# Designing an antibody Fv against a Pocillopora pentraxin

The target is a pentraxin family member from Pocillopora: MPFQLFLLGYLLVFPAPRSIENYAMKYPAIPSDLSQLSLCFFVKVVTDQKLQSIFSYAKLDENDIYAESSPTETALGINDKHGSFNASVYDGAWHHLCFTWENTYGELRLYKNGQFEGQHMGFEVGYTVRSGGHLVLGQDQDTVGGGFELENTLNSQLAEVNMWDRVLSEKEIAAQYTNCRIPSGSVVTWSEFKTLTHGSVIVKH

The starting Fv, numbered sequentially along each chain: VH: EVQLQQSGPELVKPGASVKISCKASGYDFTYYNINWVKQSHGKNLEWIGLIDPTFGTTRYNQKFKGKATLTVDKSSRTAYMELLSLTSEDSAVYYCARRWHHFRYLDVWGAGTTVTVSS VL: DIQMTQTTSSLSASLGDRVTISCRASQDINDRLHWYQQKPDGTVNLLIFYANDLESGVPSRFSGSGSGTDYSLTISNLEQEDIATYFCQQRRNGIFTFGGGTKLEIK

Structure prediction before any mutation:
């Protein structure tokens, strides 16, 4: 992964020790209901071999969307259903992750560093993600807009969290990994989080 | 094989305390929290609380605050529940059960521990 | 807290019968309804999660249905091993609540 990907932007550092006070939050988030999405970000797991709770979104319930990694898997959850992939980001390097999902055939895909890692079919067919919820980086939500628990936090570096209301093509995803500039998300835009941090989260340029 | 092995039956006097155990095997103990459930009169199930073995954090049903204390020994993969100031109303079967952090259900249960408080 | 009600506390049926057990929540739980089987020896097993998803290894004669506040567990072609007490359960805001149970007997 080229180091220059971050020369023109910022990253967030979620430092040790882990804390329920360390997060970035946007409310209301996601401007319209979603039948498709693409969620992409760069992550560097720095020190521990524990669960990394990267992204959570809650509107009707606490687990409308979540993204997380453990030493053995990387996963996207939608509507309380867990879609796991046998992909690890626990080697101390920056990794690019993109999830895509659509509700017609329920196709959920993961791309790591621009390359296809796998898919699930029939994942949450017919489900619609409701707009206007609470979006949190660095915490899982056990209640809508809160319920943070220390075991479901982030101790990593995070950059370029963006979401689109469509399934990005493989070509678009690969280009994000190789370019110095990442397209802004259509429904979640990385630039917004710079001023939405809490606790000891560090904005680093 | 995933198992939760609970300690044997307890016969105790009113006013005493009891500590029962739940030993996990066959899975990574740190990926699941341990929940405790009381079954009264062979029927009613009540959630007591949970403990996360990674950080030792607990959450209690308000009804059981002051009655139950949850602890964990990560090295022996064992969760404990201590019941304080026992009365006849504490006579029940007590289950431990595991929950992965996103599940809204308990996927594996222990066999239960019968606590009998006799006056 | 959300109350879970199983109005039928016990139920008798014959081998091969189709049996339906009901559960009602005091408010909408958005299909987050789970079913457990407690055998006579006290052993508890998860059967169904999220209203209609079968746990791995559960026989296909078990099925779940319902939405909102009203849910059902159905056992088709009842077998002797299905003698048990069946509990429904929900969890919201970190709080678990259970139905009172329905004891199934073979006549």
């Amino acid at each position: 992964m080229p180091f220059q990907l971050f020369l023109l932007g910022y990253l967030l550092v979620f430092p040790a020790p882990r804390s329920i006070e360390n997060y970035a939050m946007k409310y209301p988030a996601i401007p319209s209901d979603l039948s498709q999405l693409s969620l992409c970000f760069f992550v560097k797991v720095v020190t521990d071999q524990k669960l990394q709770s990267i992204f959570s979104y809650a509107k009707l319930d606490e687990n409308d969307i979540y993204a997380e990694s453990s030493p053995t898997e990387t996963a996207l959850g939608i509507n309380d259903k867990h879609g796991s992939f046998n992909a690890s980001v626990y080697d101390g390097a920056w990794h690019h992750l993109c999830f895509t999902w659509e509700n017609t055939y329920g196709e959920l895909r993961l791309y790591k560093n621009g390359q296809f890692e796998g898919q699930h079919m029939g994942f949450e067919v017919g489900y619609t993600v409701r707009s206007g919820g609470h979006l949190v980086l660095g915490q899982d939500q056990d209640t809508v807009g809160g319920g943070f628990e220390l075991e479901n936090t982030l101790n990593s570096q995070l950059a370029e969290v963006n979401m689109w209301d469509r399934v990005l093509s493989e070509k678009e995803i690969a280009a994000q990994y190789t370019n110095c500039r990442i397209p802004s998300g259509s429904v979640v835009t990385w630039s917004e989080f710079k001023t939405l941090t809490h606790g000891s989260v560090i904005v680093k340029h | 094989e995933v198992q939760l092995q609970q300690s044997g039956p307890e016969l105790v006097k009113p006013g005493a305390s009891v500590k029962i155990s739940c030993k996990a095997s066959g899975y990574d103990f740190t990926y699941y929290n341990i929940n405790w459930v009381k079954q009264s009169h062979g029927k009613n199930l009540e959630w007591i609380g949970l403990i996360d073995p990674t950080f030792g954090t607990t959450r209690y049903n308000q009804k059981f605050k002051g009655k139950a204390t949850l602890t964990v020994d990560k090295s022996s993969r064992t969760a404990y529940m201590e019941l304080l100031s026992l009365t006849s109303e504490d006579s029940a079967v007590y289950y431990c059960a595991r929950r992965w952090h996103h599940f809204r259900y308990l996927d594996v249960w222990g066999a239960g521990t019968t606590v009998t408080v006799s006056s | 807290d959300i109350q879970m009600t199983q109005t039928t506390s016990s139920l008798s049926a014959s081998l091969g019968d189709r049996v339906t057990i009901s559960c009602r929540a005091s408010q909408d739980i958005n299909d987050r309804l789970h079913w457990y089987q407690q055998k006579p020896d006290g052993t508890v097993n998860l059967l169904i999660f999220y209203a209609n998803d079968l746990e791995s290894g559960v026989p296909s004669r078990f099925s779940g249905s319902g939405s909102g506040t009203d849910y059902s567990l159905t056992i088709s072609n009842l077998e002797q091993e299905d003698i048990a007490t069946y509990f429904c359960q929900q969890r919201r805001n970190g709080i678990f609540t259970f139905g009172g149970g329905t004891k199934l007997e073979i006549k």

Every structure and effect described here is predicted, and none comes from measurement.

## Heavy-chain Y31F and F55P, light-chain R91K and N93G

Together, these mutations make the modelled interaction much weaker. Originally, heavy-chain Y31 rests against target S70, and F55 against target R18, L150 and E151. Light-chain R91 pairs with target D142, and N93 touches target T143. The mutant cannot be placed reliably, so no single cause emerges.

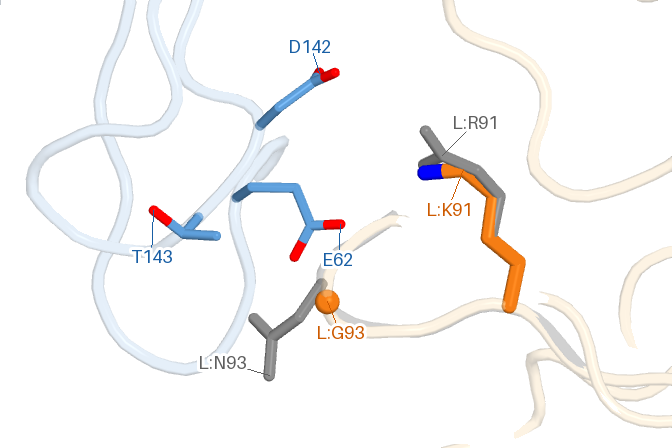
Light-chain N93G and R91K, overlaid on the parent pose near target E62, D142 and T143, with old side chains gray, new ones orange and target residues blue. These views use one predicted model apiece and draw its polar contacts as dashes; some don't hold up in repeat predictions, and the text doesn't count them.

## Heavy-chain H102R

Computed binding goes up sharply with H102R. In CDR-H3, histidine lies against target Y66 and hydrogen-bonds to E68. Arginine keeps the Y66 contact, forms salt bridges with target E68 and D140, and hydrogen-bonds to N63. A longer, positive side chain apparently suits this acidic site. H102R enters the parent sequence.

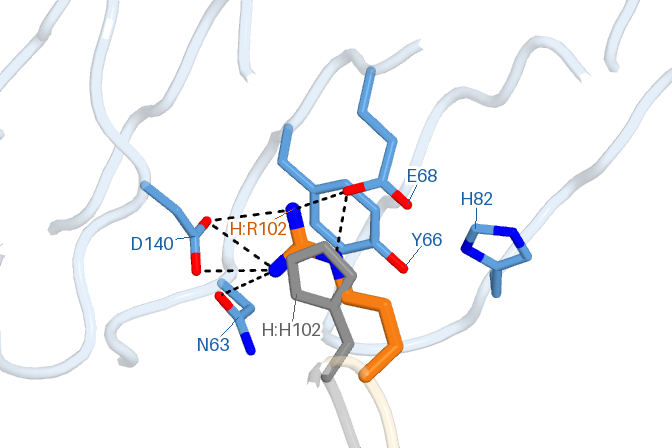
Heavy-chain H102R among target N63, Y66, E68 and D140.

## Heavy-chain R104Y

R104Y comes out far behind in the prediction. This CDR-H3 arginine bridges three target carboxylates: D61, E62 and D80. Tyrosine touches target E62 and hydrogen-bonds to N63, but a neutral ring probably cannot offset the clustered negative charge.

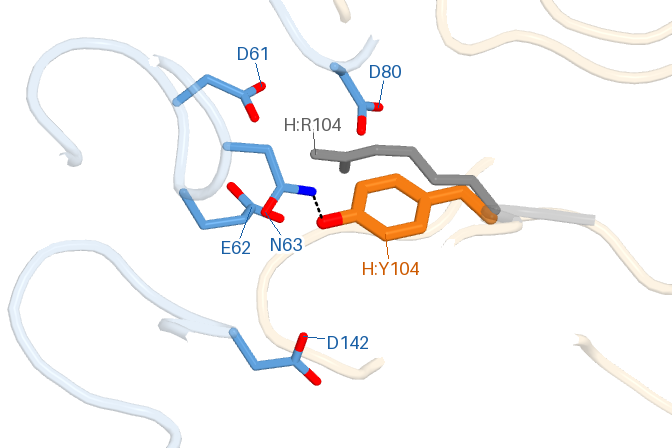
Heavy-chain R104Y beside target D61, E62, N63 and D80.

## Heavy-chain T30D, light-chain R32K and G94R

This combination leaves computed binding about level and is not kept. In CDR-L1, K32 preserves the salt bridges to target D61 and D80. In CDR-L3, R94 adds one to target E149, while heavy-chain D30 finds no steady partner. The contacts do not explain why the extra bridge brings no net gain.

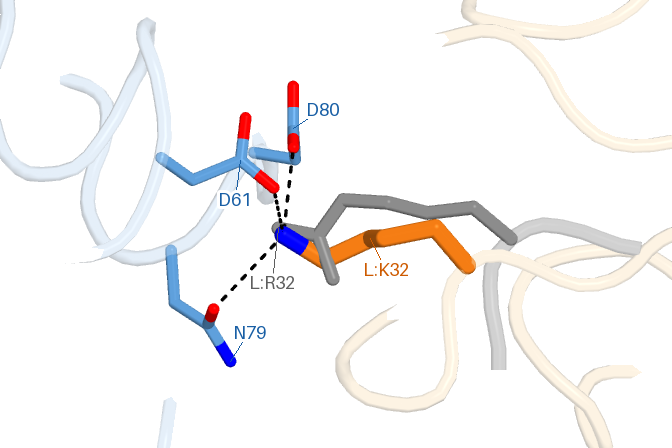
Light-chain R32K beside target D61, N79 and D80.

## Heavy-chain T30D and W100F, light-chain R32K

The modelled interaction gets much weaker with this set. In CDR-H3, W100 leans on target H82, whereas the smaller phenylalanine holds no lasting contact. Light-chain K32 keeps its salt bridges but loses hydrogen bonding to target N79. Since T30D and R32K also appear in the preceding mutant, suspicion falls on W100F, although it is not isolated.

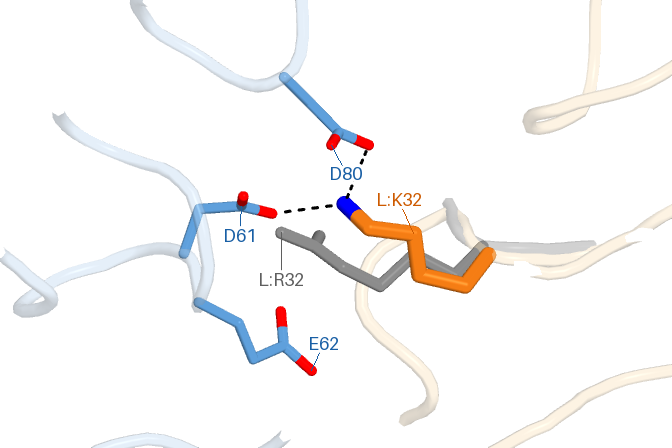
Light-chain R32K near target D61, E62 and D80, with the parent overlaid on the mutant pose.

## Heavy-chain R102N and R104T, light-chain R92L

Replacing these three arginines sends computed binding far down. Light-chain R92 only grazes target E62, but the heavy-chain pair supplies salt bridges to target D61, E62, E68, D80 and D140. Losing that charge is a plausible cause, though the mutant has no dependable pose to inspect.

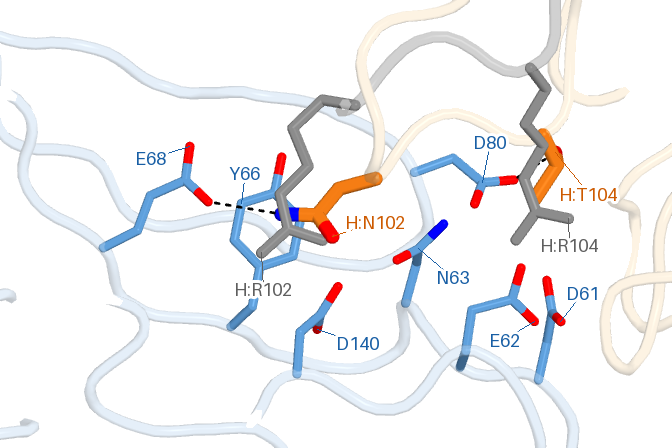
Heavy-chain R102N and R104T with target D61, E62, E68, D80 and D140.

## Heavy-chain F55Y

With F55Y, the modelled interaction gets weaker. The CDR-H2 ring still sits against target R18, L150 and E151, and its new hydroxyl hydrogen-bonds to R18. However, heavy-chain T57 loses its hydrogen bond to target E151, which may outweigh the gain.

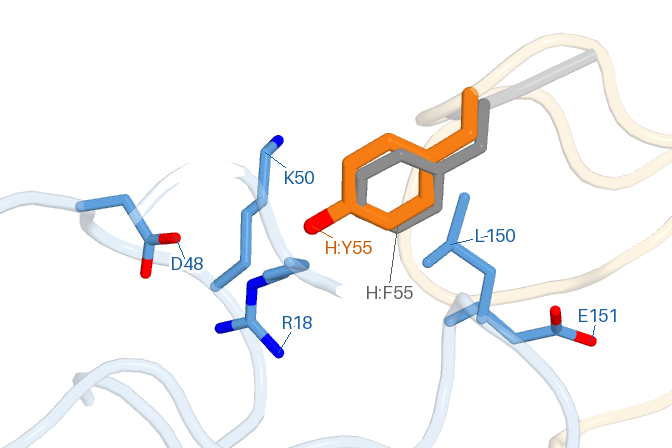
Heavy-chain F55Y beside target R18, L150 and E151.

## Heavy-chain F55Y and R102H, light-chain R32T and Y50M

This mutant falls far behind in the prediction, and its placement is uncertain. It undoes the favorable H102R, removes the light-chain charge facing target D61 and D80, and replaces a tyrosine that hydrogen-bonds to D80. Several losses probably add up.

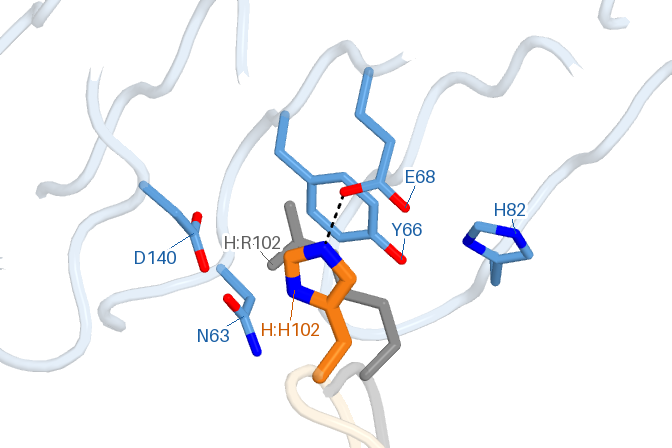
Heavy-chain R102H among target N63, Y66, E68 and D140.

## Heavy-chain R104H

Computed binding drops steeply with R104H. Histidine hydrogen-bonds to target N63 and D80, but arginine's salt bridges to D61, E62 and D80 disappear. As with tyrosine, a largely neutral ring seems a poor substitute for a full positive charge.

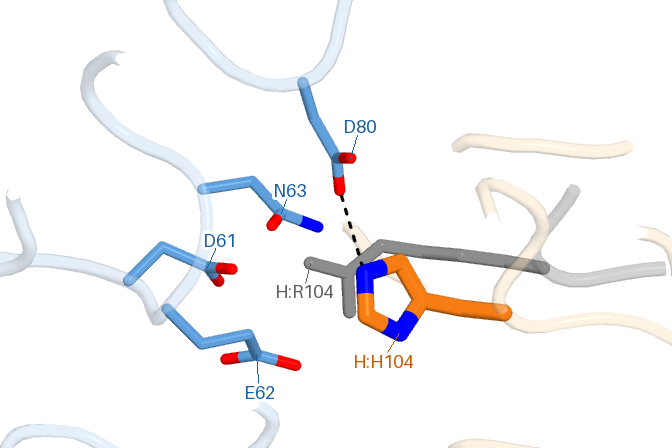
Heavy-chain R104H beside target D61, E62, N63 and D80.

## Heavy-chain D52L, light-chain N30S, R32P and N93H

The prediction puts this combination far behind. Heavy-chain L52 removes a negative charge beside target E151, and the backbone of light-chain H93 hydrogen-bonds to target E62. Yet light-chain P32 gives up every contact with target D61, N79 and D80. That loss, perhaps compounded by proline's backbone constraints, is the likeliest cause.

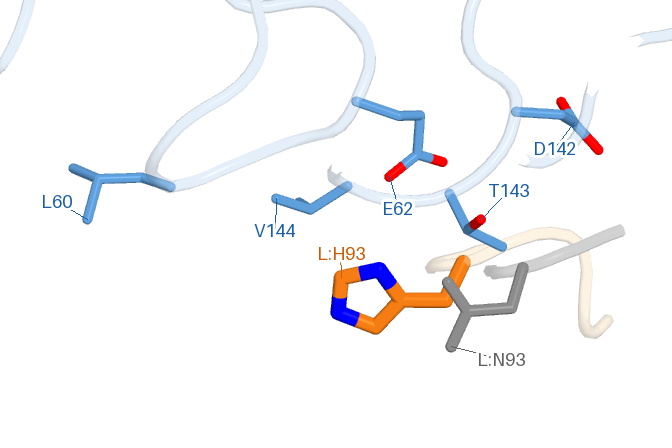
Light-chain N93H near target E62, D142 and T143.

## Heavy-chain N33K, light-chain N30H and R32K

The modelled interaction gets stronger with these mutations. In CDR-H1, N33 has no steady partner, whereas lysine forms salt bridges with target E149 and E151. Light-chain K32 retains the bridges to target D61 and D80, and H30 brushes target L60. The new charge pairing plausibly helps, though N33K is not tested alone. All three join the parent sequence.

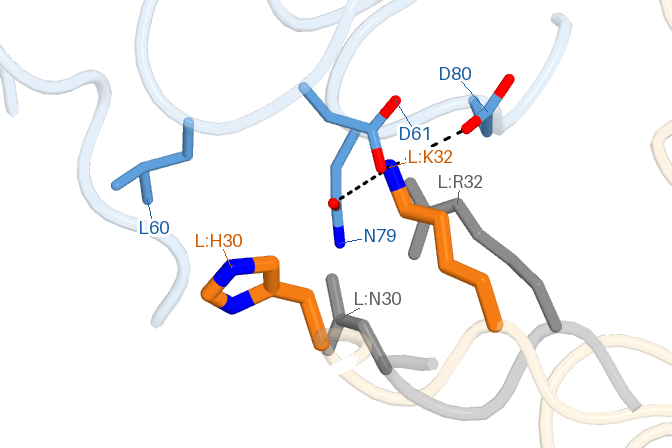
Light-chain R32K and N30H with target L60, D61, N79 and D80.

## Heavy-chain F55L, light-chain Y50M, D53S and G94R

Here computed binding goes down greatly. Heavy-chain L55 still touches target L150 and E151, and light-chain R94 gains bridges to target D142 and E149. But the pose shifts, light-chain S53 lacks aspartate's bridge to target K81, and heavy-chain R104 loses its bridge to target D61. The new pairings may come at the expense of established ones.

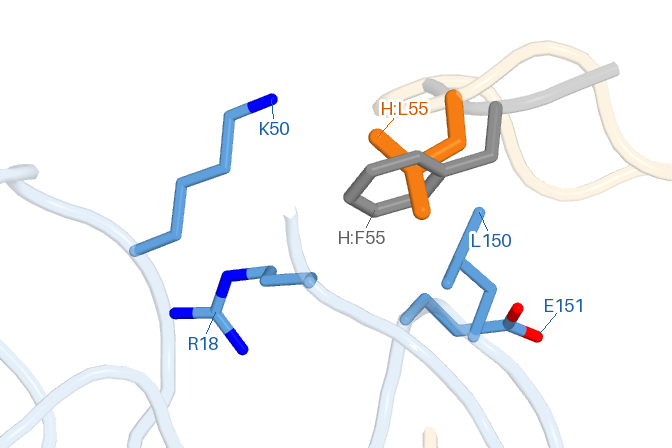
Heavy-chain F55L near target R18, L150 and E151.

## Heavy-chain D52N, light-chain K32R and G94E

This trio comes out far behind in the prediction. Heavy-chain N52 hydrogen-bonds to target E151, and light-chain R32 keeps lysine's salt bridges. Light-chain E94, however, puts negative charge beside target D142 and E149, and light-chain R91 loses its bridge to D142. Repulsion is a reasonable explanation.

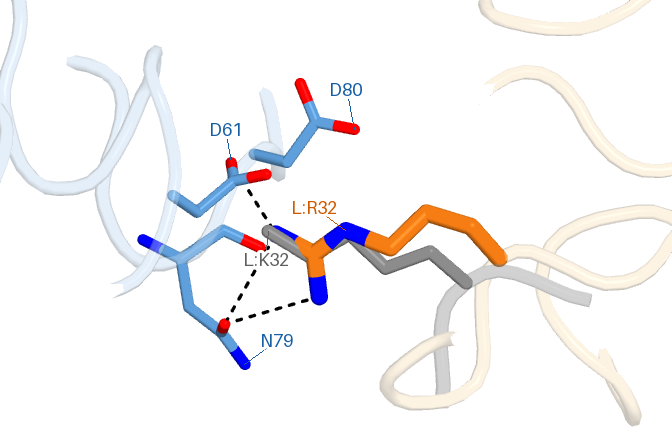
Light-chain K32R beside target D61, N79 and D80.

## Heavy-chain F55Y in the updated parent sequence

This time F55Y leaves the modelled interaction essentially unchanged. Either ring lies against target L150 and E151, and heavy-chain T57 loses no hydrogen bond, which may explain the difference from the earlier result. Phenylalanine stays.

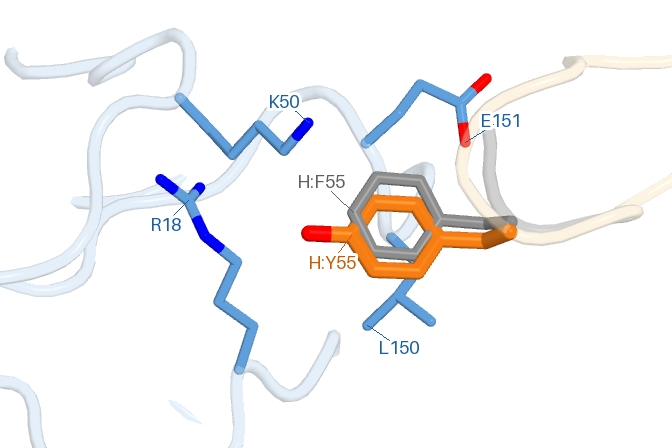
Heavy-chain F55Y with target R18, K50, L150 and E151.

## Heavy-chain T30D, D52H, P53L and R102K

Computed binding goes up with this group. In CDR-H1, D30 now forms a salt bridge with target K50, where threonine has no stable contact. In CDR-H2, H52 touches target E151 without aspartate's like charge, while L53 makes no steady contact. Heavy-chain K102 gives up the bridge to target E68 but holds N63, Y66 and D140. Better charge matching may underlie the gain, but the contributions cannot be separated. All four are carried forward.

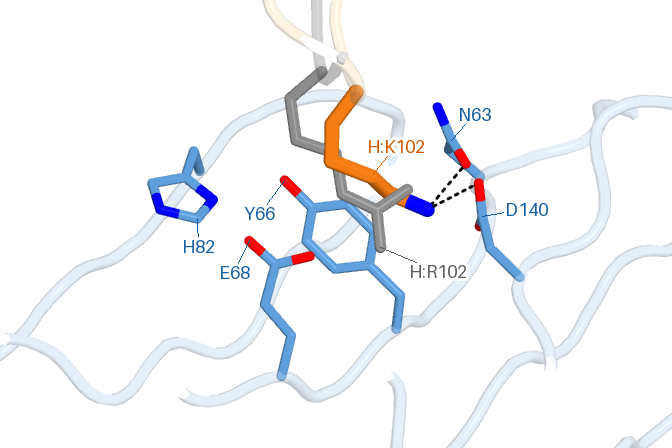
Heavy-chain R102K among target N63, Y66, E68 and D140.

## Light-chain Y50M

Y50M roughly ties with the parent sequence in the prediction and is not adopted. The CDR-L2 tyrosine rests on target D80 and K81, whereas methionine only skims N79 and D80. Light-chain D53 also loses its bridge to target K81, suggesting that these contacts matter little here.

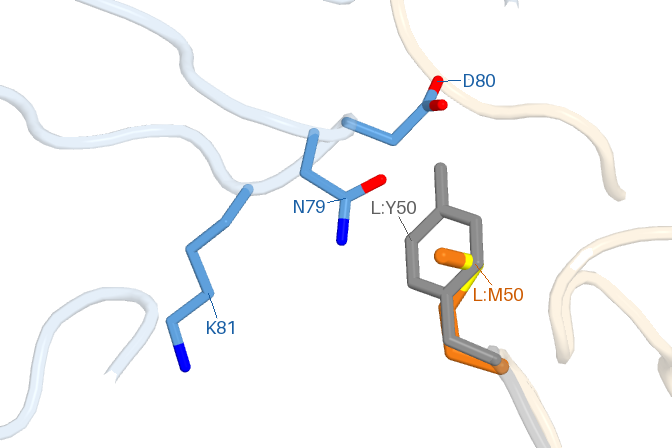
Light-chain Y50M near target N79, D80 and K81.

## Light-chain G94S

Computed binding holds about steady with G94S. Serine keeps glycine's backbone hydrogen bond to target D142 and adds side-chain bonds to the same residue. These may merely repay the cost of displacing water. Glycine remains.

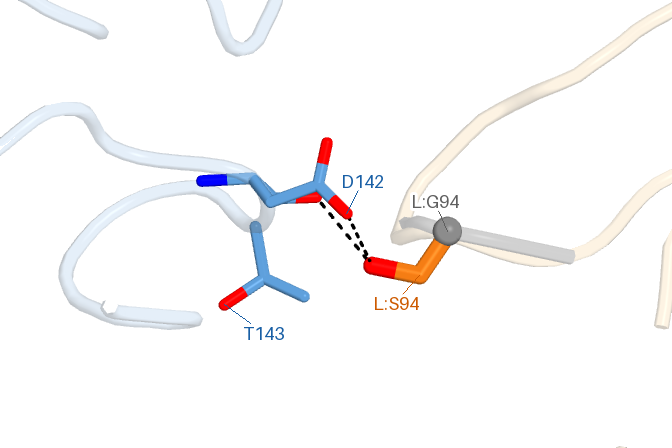
Light-chain G94S beside target D142 and T143.

## The final design and what the target wants

The best design carries heavy-chain T30D, N33K, D52H, P53L and H102K with light-chain N30H and R32K. It comes out far ahead of the start in the prediction, with a confidently modelled interface.

Its sequence: VH: EVQLQQSGPELVKPGASVKISCKASGYDFDYYKINWVKQSHGKNLEWIGLIHLTFGTTRYNQKFKGKATLTVDKSSRTAYMELLSLTSEDSAVYYCARRWHKFRYLDVWGAGTTVTVSS VL: DIQMTQTTSSLSASLGDRVTISCRASQDIHDKLHWYQQKPDGTVNLLIFYANDLESGVPSRFSGSGSGTDYSLTISNLEQEDIATYFCQQRRNGIFTFGGGTKLEIK

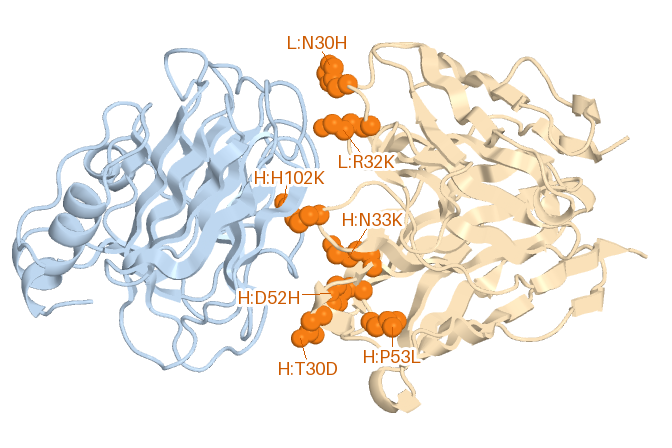
The final complex, with the target pale blue, the binder pale orange and side chains that differ from the start as orange spheres.

The predictions favor well-placed positive charges against this acidic surface. The clearest cases are heavy-chain R104, facing target D61, E62 and D80, and arginine or lysine at heavy-chain 102, reaching target D140. Combined mutants also support lysine or arginine at light-chain 32, heavy-chain K33 near target E149 and E151, and heavy-chain D30 opposite target K50.

Around these charges, the models favor keeping heavy-chain W100 against target H82 and heavy-chain F55 against target L150 and E151. Light-chain 50 tolerates methionine, and light-chain 94 suits glycine or serine. The predictions argue against neutral rings at heavy-chain 104 and, less directly, against removing the charge at light-chain 32 or placing an acid at light-chain 94.